# Substitutions in a minibinder against an HPt domain-containing protein

The target was an HPt domain-containing protein from Bacteroidota.

Target sequence: MEPLIDFSYLNELSGGDSKYLYELLDIFLGTTPDGLVKLEQLITETDDWDATYKQAHFLKSSVGIVKIRDMHAQLMRIEDLGRKEQGKEEIKELMAKIKATFAEAHPILIAERDKHKKAAGVE

Starting binder sequence: SLRELFSEDLIRFIDLLFRAVKKRFAGKPKEARKNGDRIIEVMADTPEQKEALKEMLEEILNE

Co-folded model of the target and the binder:
């Protein structure tokens, strides 16, 4: 039973400091949804392999810290396929899985950020 | 340059990570450097990216 989101690494790096946890999660939440929309648009609306793998790379880095189920491996696979300019059907399947996973994770990430905002005294 | 290798939002994220590590491991320079290096391994795919982040880490830890 793997948790959807594993906060342990982020907590280890920050020492549980709610000010840092709030700020890190706030950046993640401010950039990742838009980044995933952009990645999906590149995959479904263009044949721009270069932009696709570069966008997947940027998203992969963030989910290497904020660990959400299989998203890191899925984004790494999209990046790899994009560099090889092949596997568009597999890329679309991975993108759909990533979207579904993030939709589940999104409200949980918001709740975690808001918890640390309150604990840090940031309003 | 760093902006040629990473987006602005990712740079802000990494900066905060390094500063959190600096605070978490204050007085423990070996541990701070070890954890900074772990972050670099997650964030960087190329030698150029690793070098840029190592420079960023050293600047932050030596402030």
């Amino acid at each position: 039973m793997e948790p959807l989101i594993d906060f342990s690494y982020l907590n280890e790096l920050s020492g549980g400091d709610s000010k840092y946890l709030y700020e890190l999660l706030d950046i993640f939440l401010g950039t990742t949804p838009d980044g995933l929309v952009k990645l999906e648009q590149l995959i479904t609306e263009t044949d721009d392999w270069d932009a696709t793998y570069k966008q997947a790379h940027f998203l992969k880095s963030s989910v290497g810290i904020v660990k959400i189920r299989d998203m890191h491996a899925q984004l790494m696979r999209i990046e790899d396929l994009g560099r090889k300019e092949q596997g568009k059907e597999e890329i679309k399947e991975l993108m759909a899985k990533i979207k579904a996973t993030f939709a589940e994770a999104h409200p949980i990430l918001i709740a975690e950020r808001d918890k640390h905002k309150k604990a840090a005294g940031v309003e | 340059s760093l902006r040629e290798l990473f987006s602005e939002d990712l740079i802000r994220f990494i900066d905060l990570l390094f500063r959190a590590v600096k605070k978490r491991f204050a007085g423990k320079p070996k541990e701070a450097r070890k954890n900074g290096d772990r972050i670099i391994e997650v964030m960087a795919d190329t030698p150029e990216q690793k070098e840029a982040l190592k420079e960023m880490l050293e600047e932050i830890l030596n402030e």

All structures, and all judgments of whether a substitution strengthened, weakened or preserved binding, were computed rather than measured.

## Helix 1 and the loop after helix 2

The first mutant was D9I+D45K. Binder D9, in helix 1, had rested against target T31. Loop residue D45 had hydrogen-bonded to target H57 and formed a salt bridge with K60, close to the like-charged E79. Introduced into the binder, the pair gave a severely compromised predicted affinity, so the starting design remained the parent. No reliable binding mode emerged. Placing a lysine beside target K60 may have turned attraction into repulsion, although D9I could also have contributed.

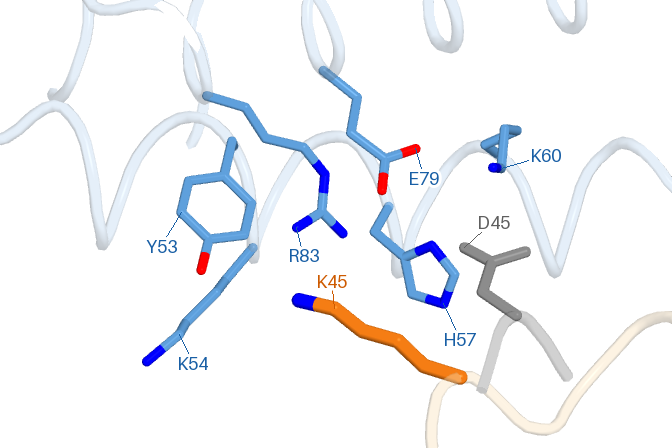
D45K near target H57, K60, E79 and R83, with the old side chain in gray, the new one in orange and target residues in blue. Each close-up shows one of several predicted models, with close polar atoms joined by dashes; the text goes by what most predictions agree on, which may be fewer bonds.

D15E+A44G altered a helix 1 residue and a loop residue, neither in steady contact with the target. The change seemed to help predicted binding, and this mutant became the parent. E15 still made no lasting contact and G44 only grazed target H57, so the contacts did not explain the gain.

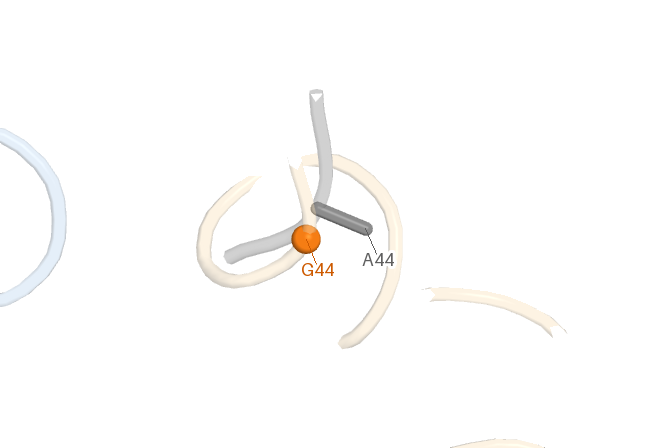
A44G, with no target residue near enough to be drawn.

## The helical faces around target I65

F13M+M43N replaced two hydrophobic residues: F13 in helix 1 had packed against target L24, I27 and I65, and M43 in helix 2 against target S61 and I65. The model suggested that affinity was left far lower than before, and the parent was kept. The binder could not be placed with confidence, perhaps because both helices lost their fit around target I65.

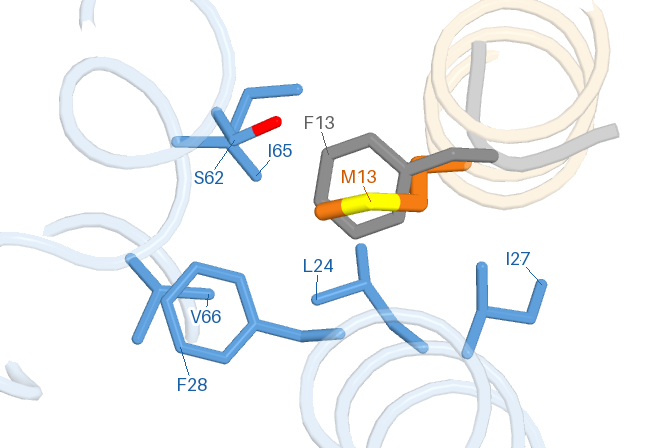
F13M among target L24, I27, F28 and I65.

F13I+R38D changed the same phenylalanine along with helix 2 residue R38, which had leaned on and hydrogen-bonded to target Y9. In silico, the pair lowered affinity sharply and was not retained. I13 reached target L24 and I27 but not I65, and D38 scarcely met Y9. Several neighboring contacts were also rearranged. The smaller isoleucine probably underfilled the hydrophobic patch, while aspartate may have been repelled by target E12.

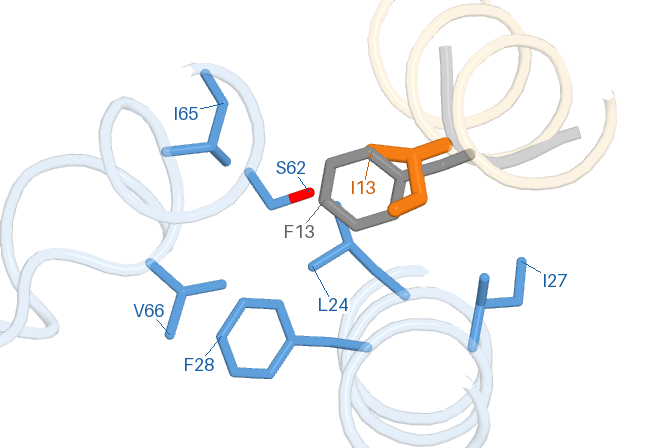
F13I facing target L24, I27, F28 and I65.

M43N was then made alone, removing the methionine that lay against target S61 and I65. It gave a greatly compromised predicted affinity and was dropped. No dependable complex was obtained, so this substitution sufficed for a loss like that of F13M+M43N. A short polar amide presumably could not cover target I65 as the long nonpolar side chain had.

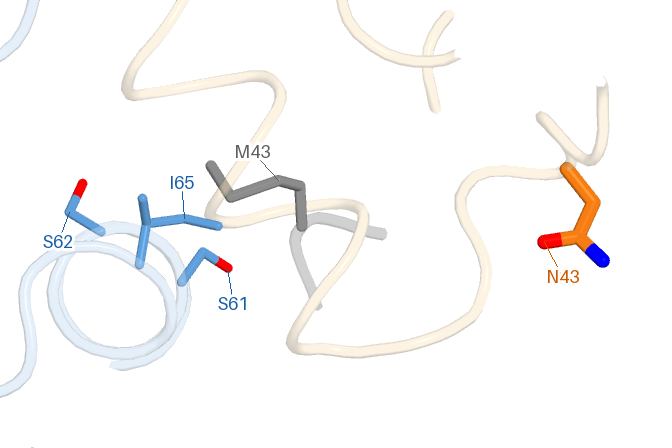
M43N laid onto the parent's pose, beside target S61, S62 and I65.

F13L+A20P combined another replacement of F13, at target L24, I27 and I65, with one further along helix 1, where A20 had touched target S14 and Y20. The change seemed to hurt modelled binding badly, and the parent stood. Binder L13 kept only target I27, P20 met target L13 and Y20, and binder K23 lost its salt bridge to target D17. Reduced hydrophobic coverage and distortion of the helix by proline were both plausible causes.

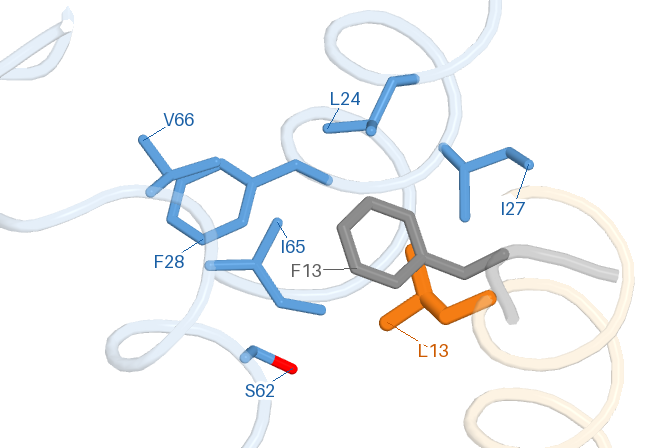
F13L with target L24, I27, F28 and I65.

M43Q+D45K exchanged the methionine at target S61 and I65, together with the aspartate that, in this parent, lay against target H57 and paired with R83 near E79. The model put affinity far lower than before, and neither substitution was kept. No credible pose was found. Glutamine, though longer than asparagine, may still have been too polar, and lysine may have been repelled by target K60 and R83.

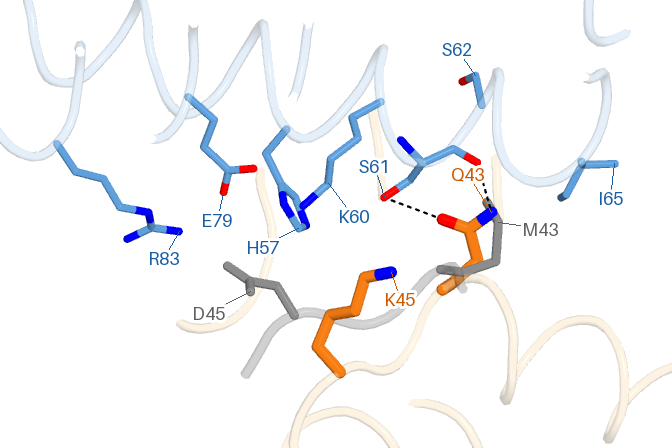
M43Q+D45K near target H57, K60, S61, I65, E79 and R83.

## The middle of helix 1 and neighboring helix 2

L16W enlarged a helix 1 residue that had contacted target Y20, E23 and L24. In silico, it raised affinity, and the mutant became the parent. W16 lay against target I27 and T31, and the binder shifted. Binder D9 left target T31 for F58 and a salt bridge with K38, binder L10 gained target H57, and binder F13 lost target L24. The broad indole ring probably suited its new surface, although the gain may have owed as much to the repositioning.

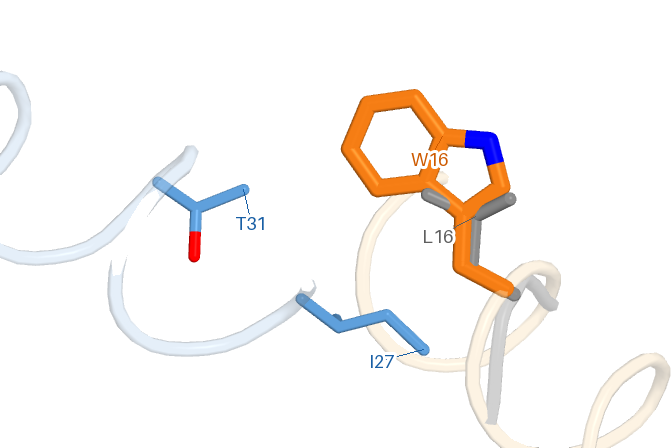
L16W beside target I27 and T31, with the old binder laid onto the new pose.

G36A added a methyl group at a helix 2 position without steady target contact. In the binder, it gave a severely compromised computed affinity and was discarded. A36 also stayed off the target, but W16 gained target E23 and L24, while binder D9, L10 and F13 lost target K38, H57 and T31, respectively. The methyl may have disturbed packing between the binder's helices and so altered how they met the target.

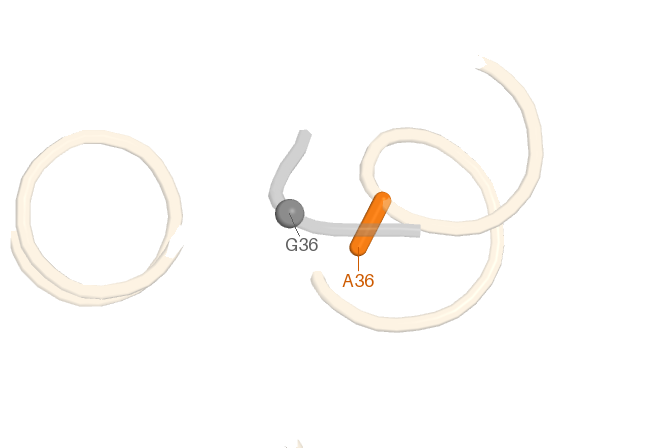
G36A, with no target residue within drawing distance.

In A20P+R38K, the alanine had touched target Y20, and the arginine had made a backbone hydrogen bond with target Y9 and a salt bridge with E12. The change seemed to hurt predicted binding and was not carried forward. P20 contacted target Y20, E23 and I27. Binder K38 kept the backbone bond and met target L13 but lacked the salt bridge, and binder I39 lost target I65. Helix strain or the missing charge pair may have outweighed the added contacts.

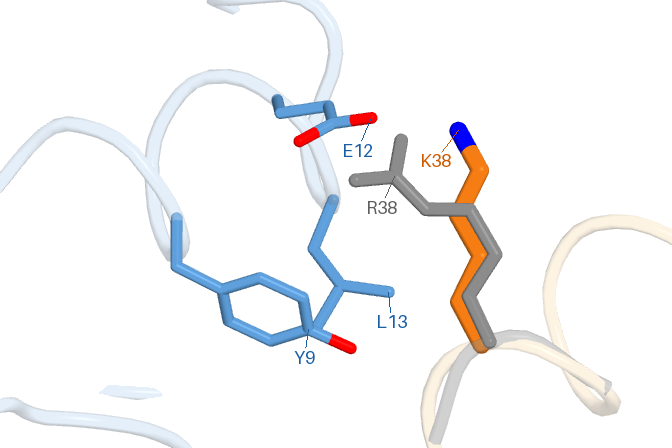
R38K beside target Y9, E12 and L13.

## The charged rim and adjoining positions

K23R+E41D preserved both charges. K23, in helix 1, had packed against target E23 and formed a salt bridge with it, whereas E41, in helix 2, had no stable target partner. The model suggested that affinity stayed about where it was, and the parent was unchanged. R23 kept the salt bridge and D41 remained off the interface, consistent with the similar chemistry of each exchange.

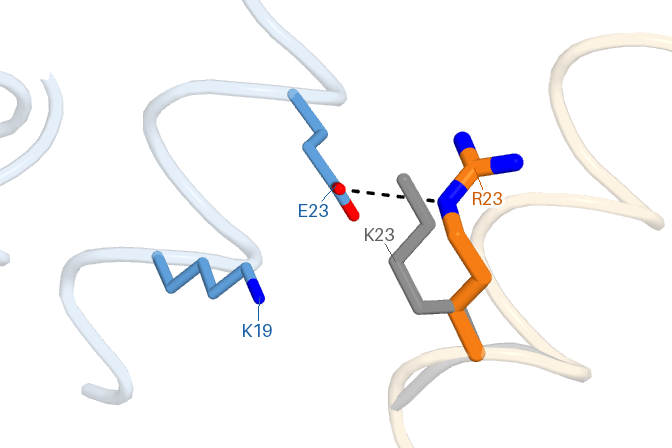
K23R near target K19 and E23.

D9E+L10I altered the start of helix 1, where D9 had paired with target K38 and touched F58, and L10 had rested on target H57 and F58. In silico, the pair lowered affinity greatly and was rejected. No well-defined complex remained to show why. The longer acid or the β-branched isoleucine may have fitted poorly around target F58, despite conserving charge and hydrophobicity.

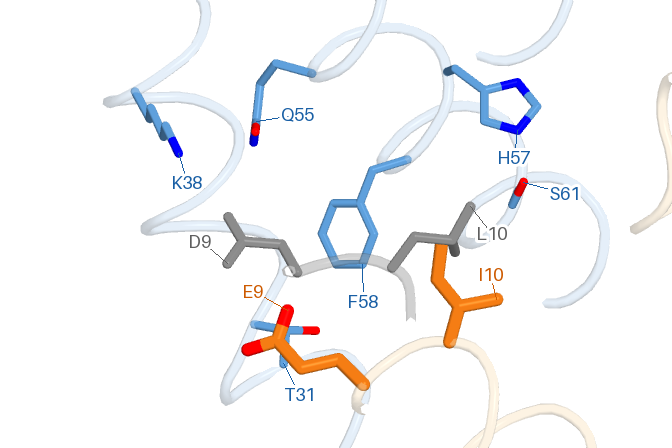
D9E+L10I near target K38, Q55, H57 and F58.

K23R was next made alone, replacing the lysine paired with target E23. It gave an essentially conserved predicted affinity, and the parent was kept. Arginine again formed the salt bridge, suggesting that either positive side chain served.

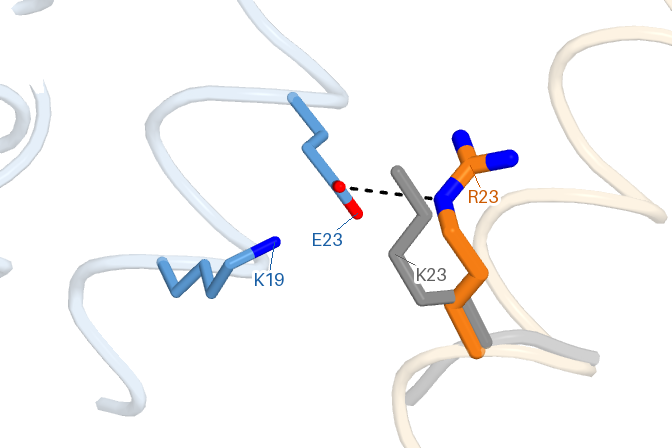
K23R alone, with target K19 and E23.

L17Q+R38S replaced a helix 1 leucine lying against target I27 and the arginine that engaged target Y9 and E12. The change seemed to hurt computed binding severely and was set aside. The binder had no reliable placement. A polar amide beside target I27, loss of the charge pair with target E12, or both could have been responsible.

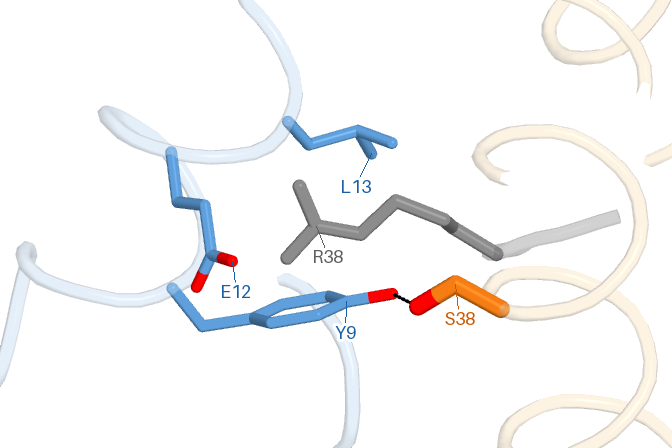
R38S beside target Y9, E12 and L13.

## Helix 3 and nonpolar positions in helices 1 and 2

M56F changed a helix 3 residue that made no persistent target contact. The model left affinity about where it was, and the substitution was not adopted. F56 likewise stayed clear of the target, and the fold apparently accommodated the ring.

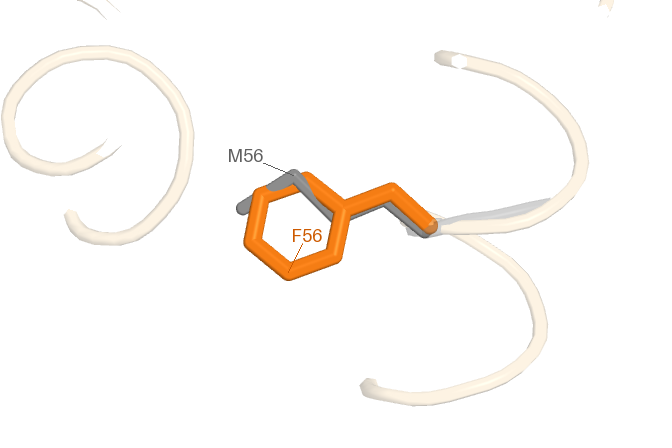
M56F, with no target residue close enough to show.

I14A+K23R shortened a helix 1 residue lacking steady target contact and again replaced the lysine at target E23. In silico, the pair raised affinity, and this mutant became the parent. A14 stayed off the target and R23 kept the salt bridge. Near the binder's N-terminus, E4 gained a backbone hydrogen bond to target K54, S7 packed against the same lysine and F6 met target H57, although M43 lost target I65. Because K23R alone had been neutral, the gain probably required I14A, which may have let the N-terminal segment settle against the target.

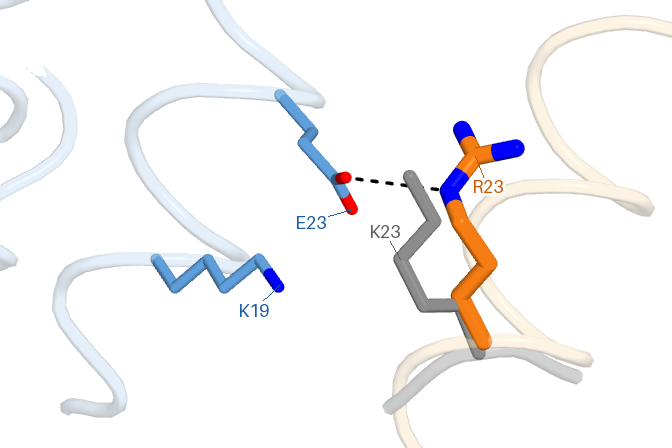
K23R in the I14A+K23R mutant, near target K19 and E23.

W16H+I39Y replaced the tryptophan on target I27 and T31 and a helix 2 isoleucine on target L13 and I65. Together they gave a roughly conserved predicted affinity, and the parent was retained. H16 touched only target I27, whereas Y39 kept both packing partners and added a hydrogen bond to target Y20. A loss at one site may have offset a gain at the other, but neither was tested alone.

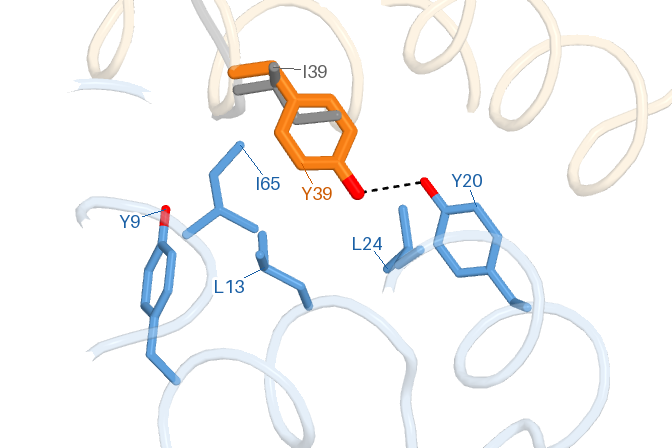
I39Y among target Y9, L13, Y20, L24 and I65.

## The interface as a whole

The best design carried I14A+D15E+L16W+K23R+A44G. It had a confidently modelled interface and was predicted to bind far better than the starting binder.

Final binder sequence: SLRELFSEDLIRFAEWLFRAVKRRFAGKPKEARKNGDRIIEVMGDTPEQKEALKEMLEEILNE

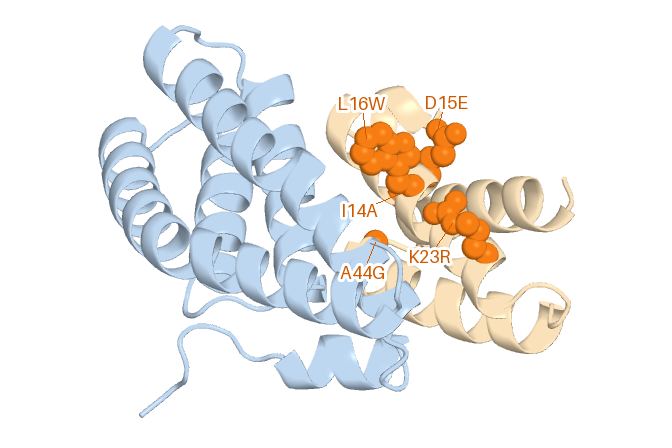
The final complex, with the target in pale blue, the binder in pale orange and side chains that differ from the start as orange spheres.

The predictions favored a hydrophobic face on helix 1, with aromatic F13 and W16 over target I27 and T31, L17 on target I27, and L10 on target H57 and F58. On helix 2, they favored bulky or nonpolar side chains at positions 39 and 42 around target I65, and methionine at 43 beside target S61. Polar residues bordered this core: D9 at target Q55, a positive residue at 23 opposite target E23, R24 at target D17, N35 at target Y20, R38 at target Y9 and E12, and D45 at target H57 and K60. Away from direct contact, small residues were preferred, namely glycine at 36 and probably alanine at 14.

The clearest substitutions to avoid were M43N and G36A, each strongly unfavorable alone in the predictions. Nonaromatic residues at 13, proline at 20, glutamine at 17 or 43, lysine at 45, and replacements of D9, L10 or R38 were also disfavored, although each was tested only alongside another substitution.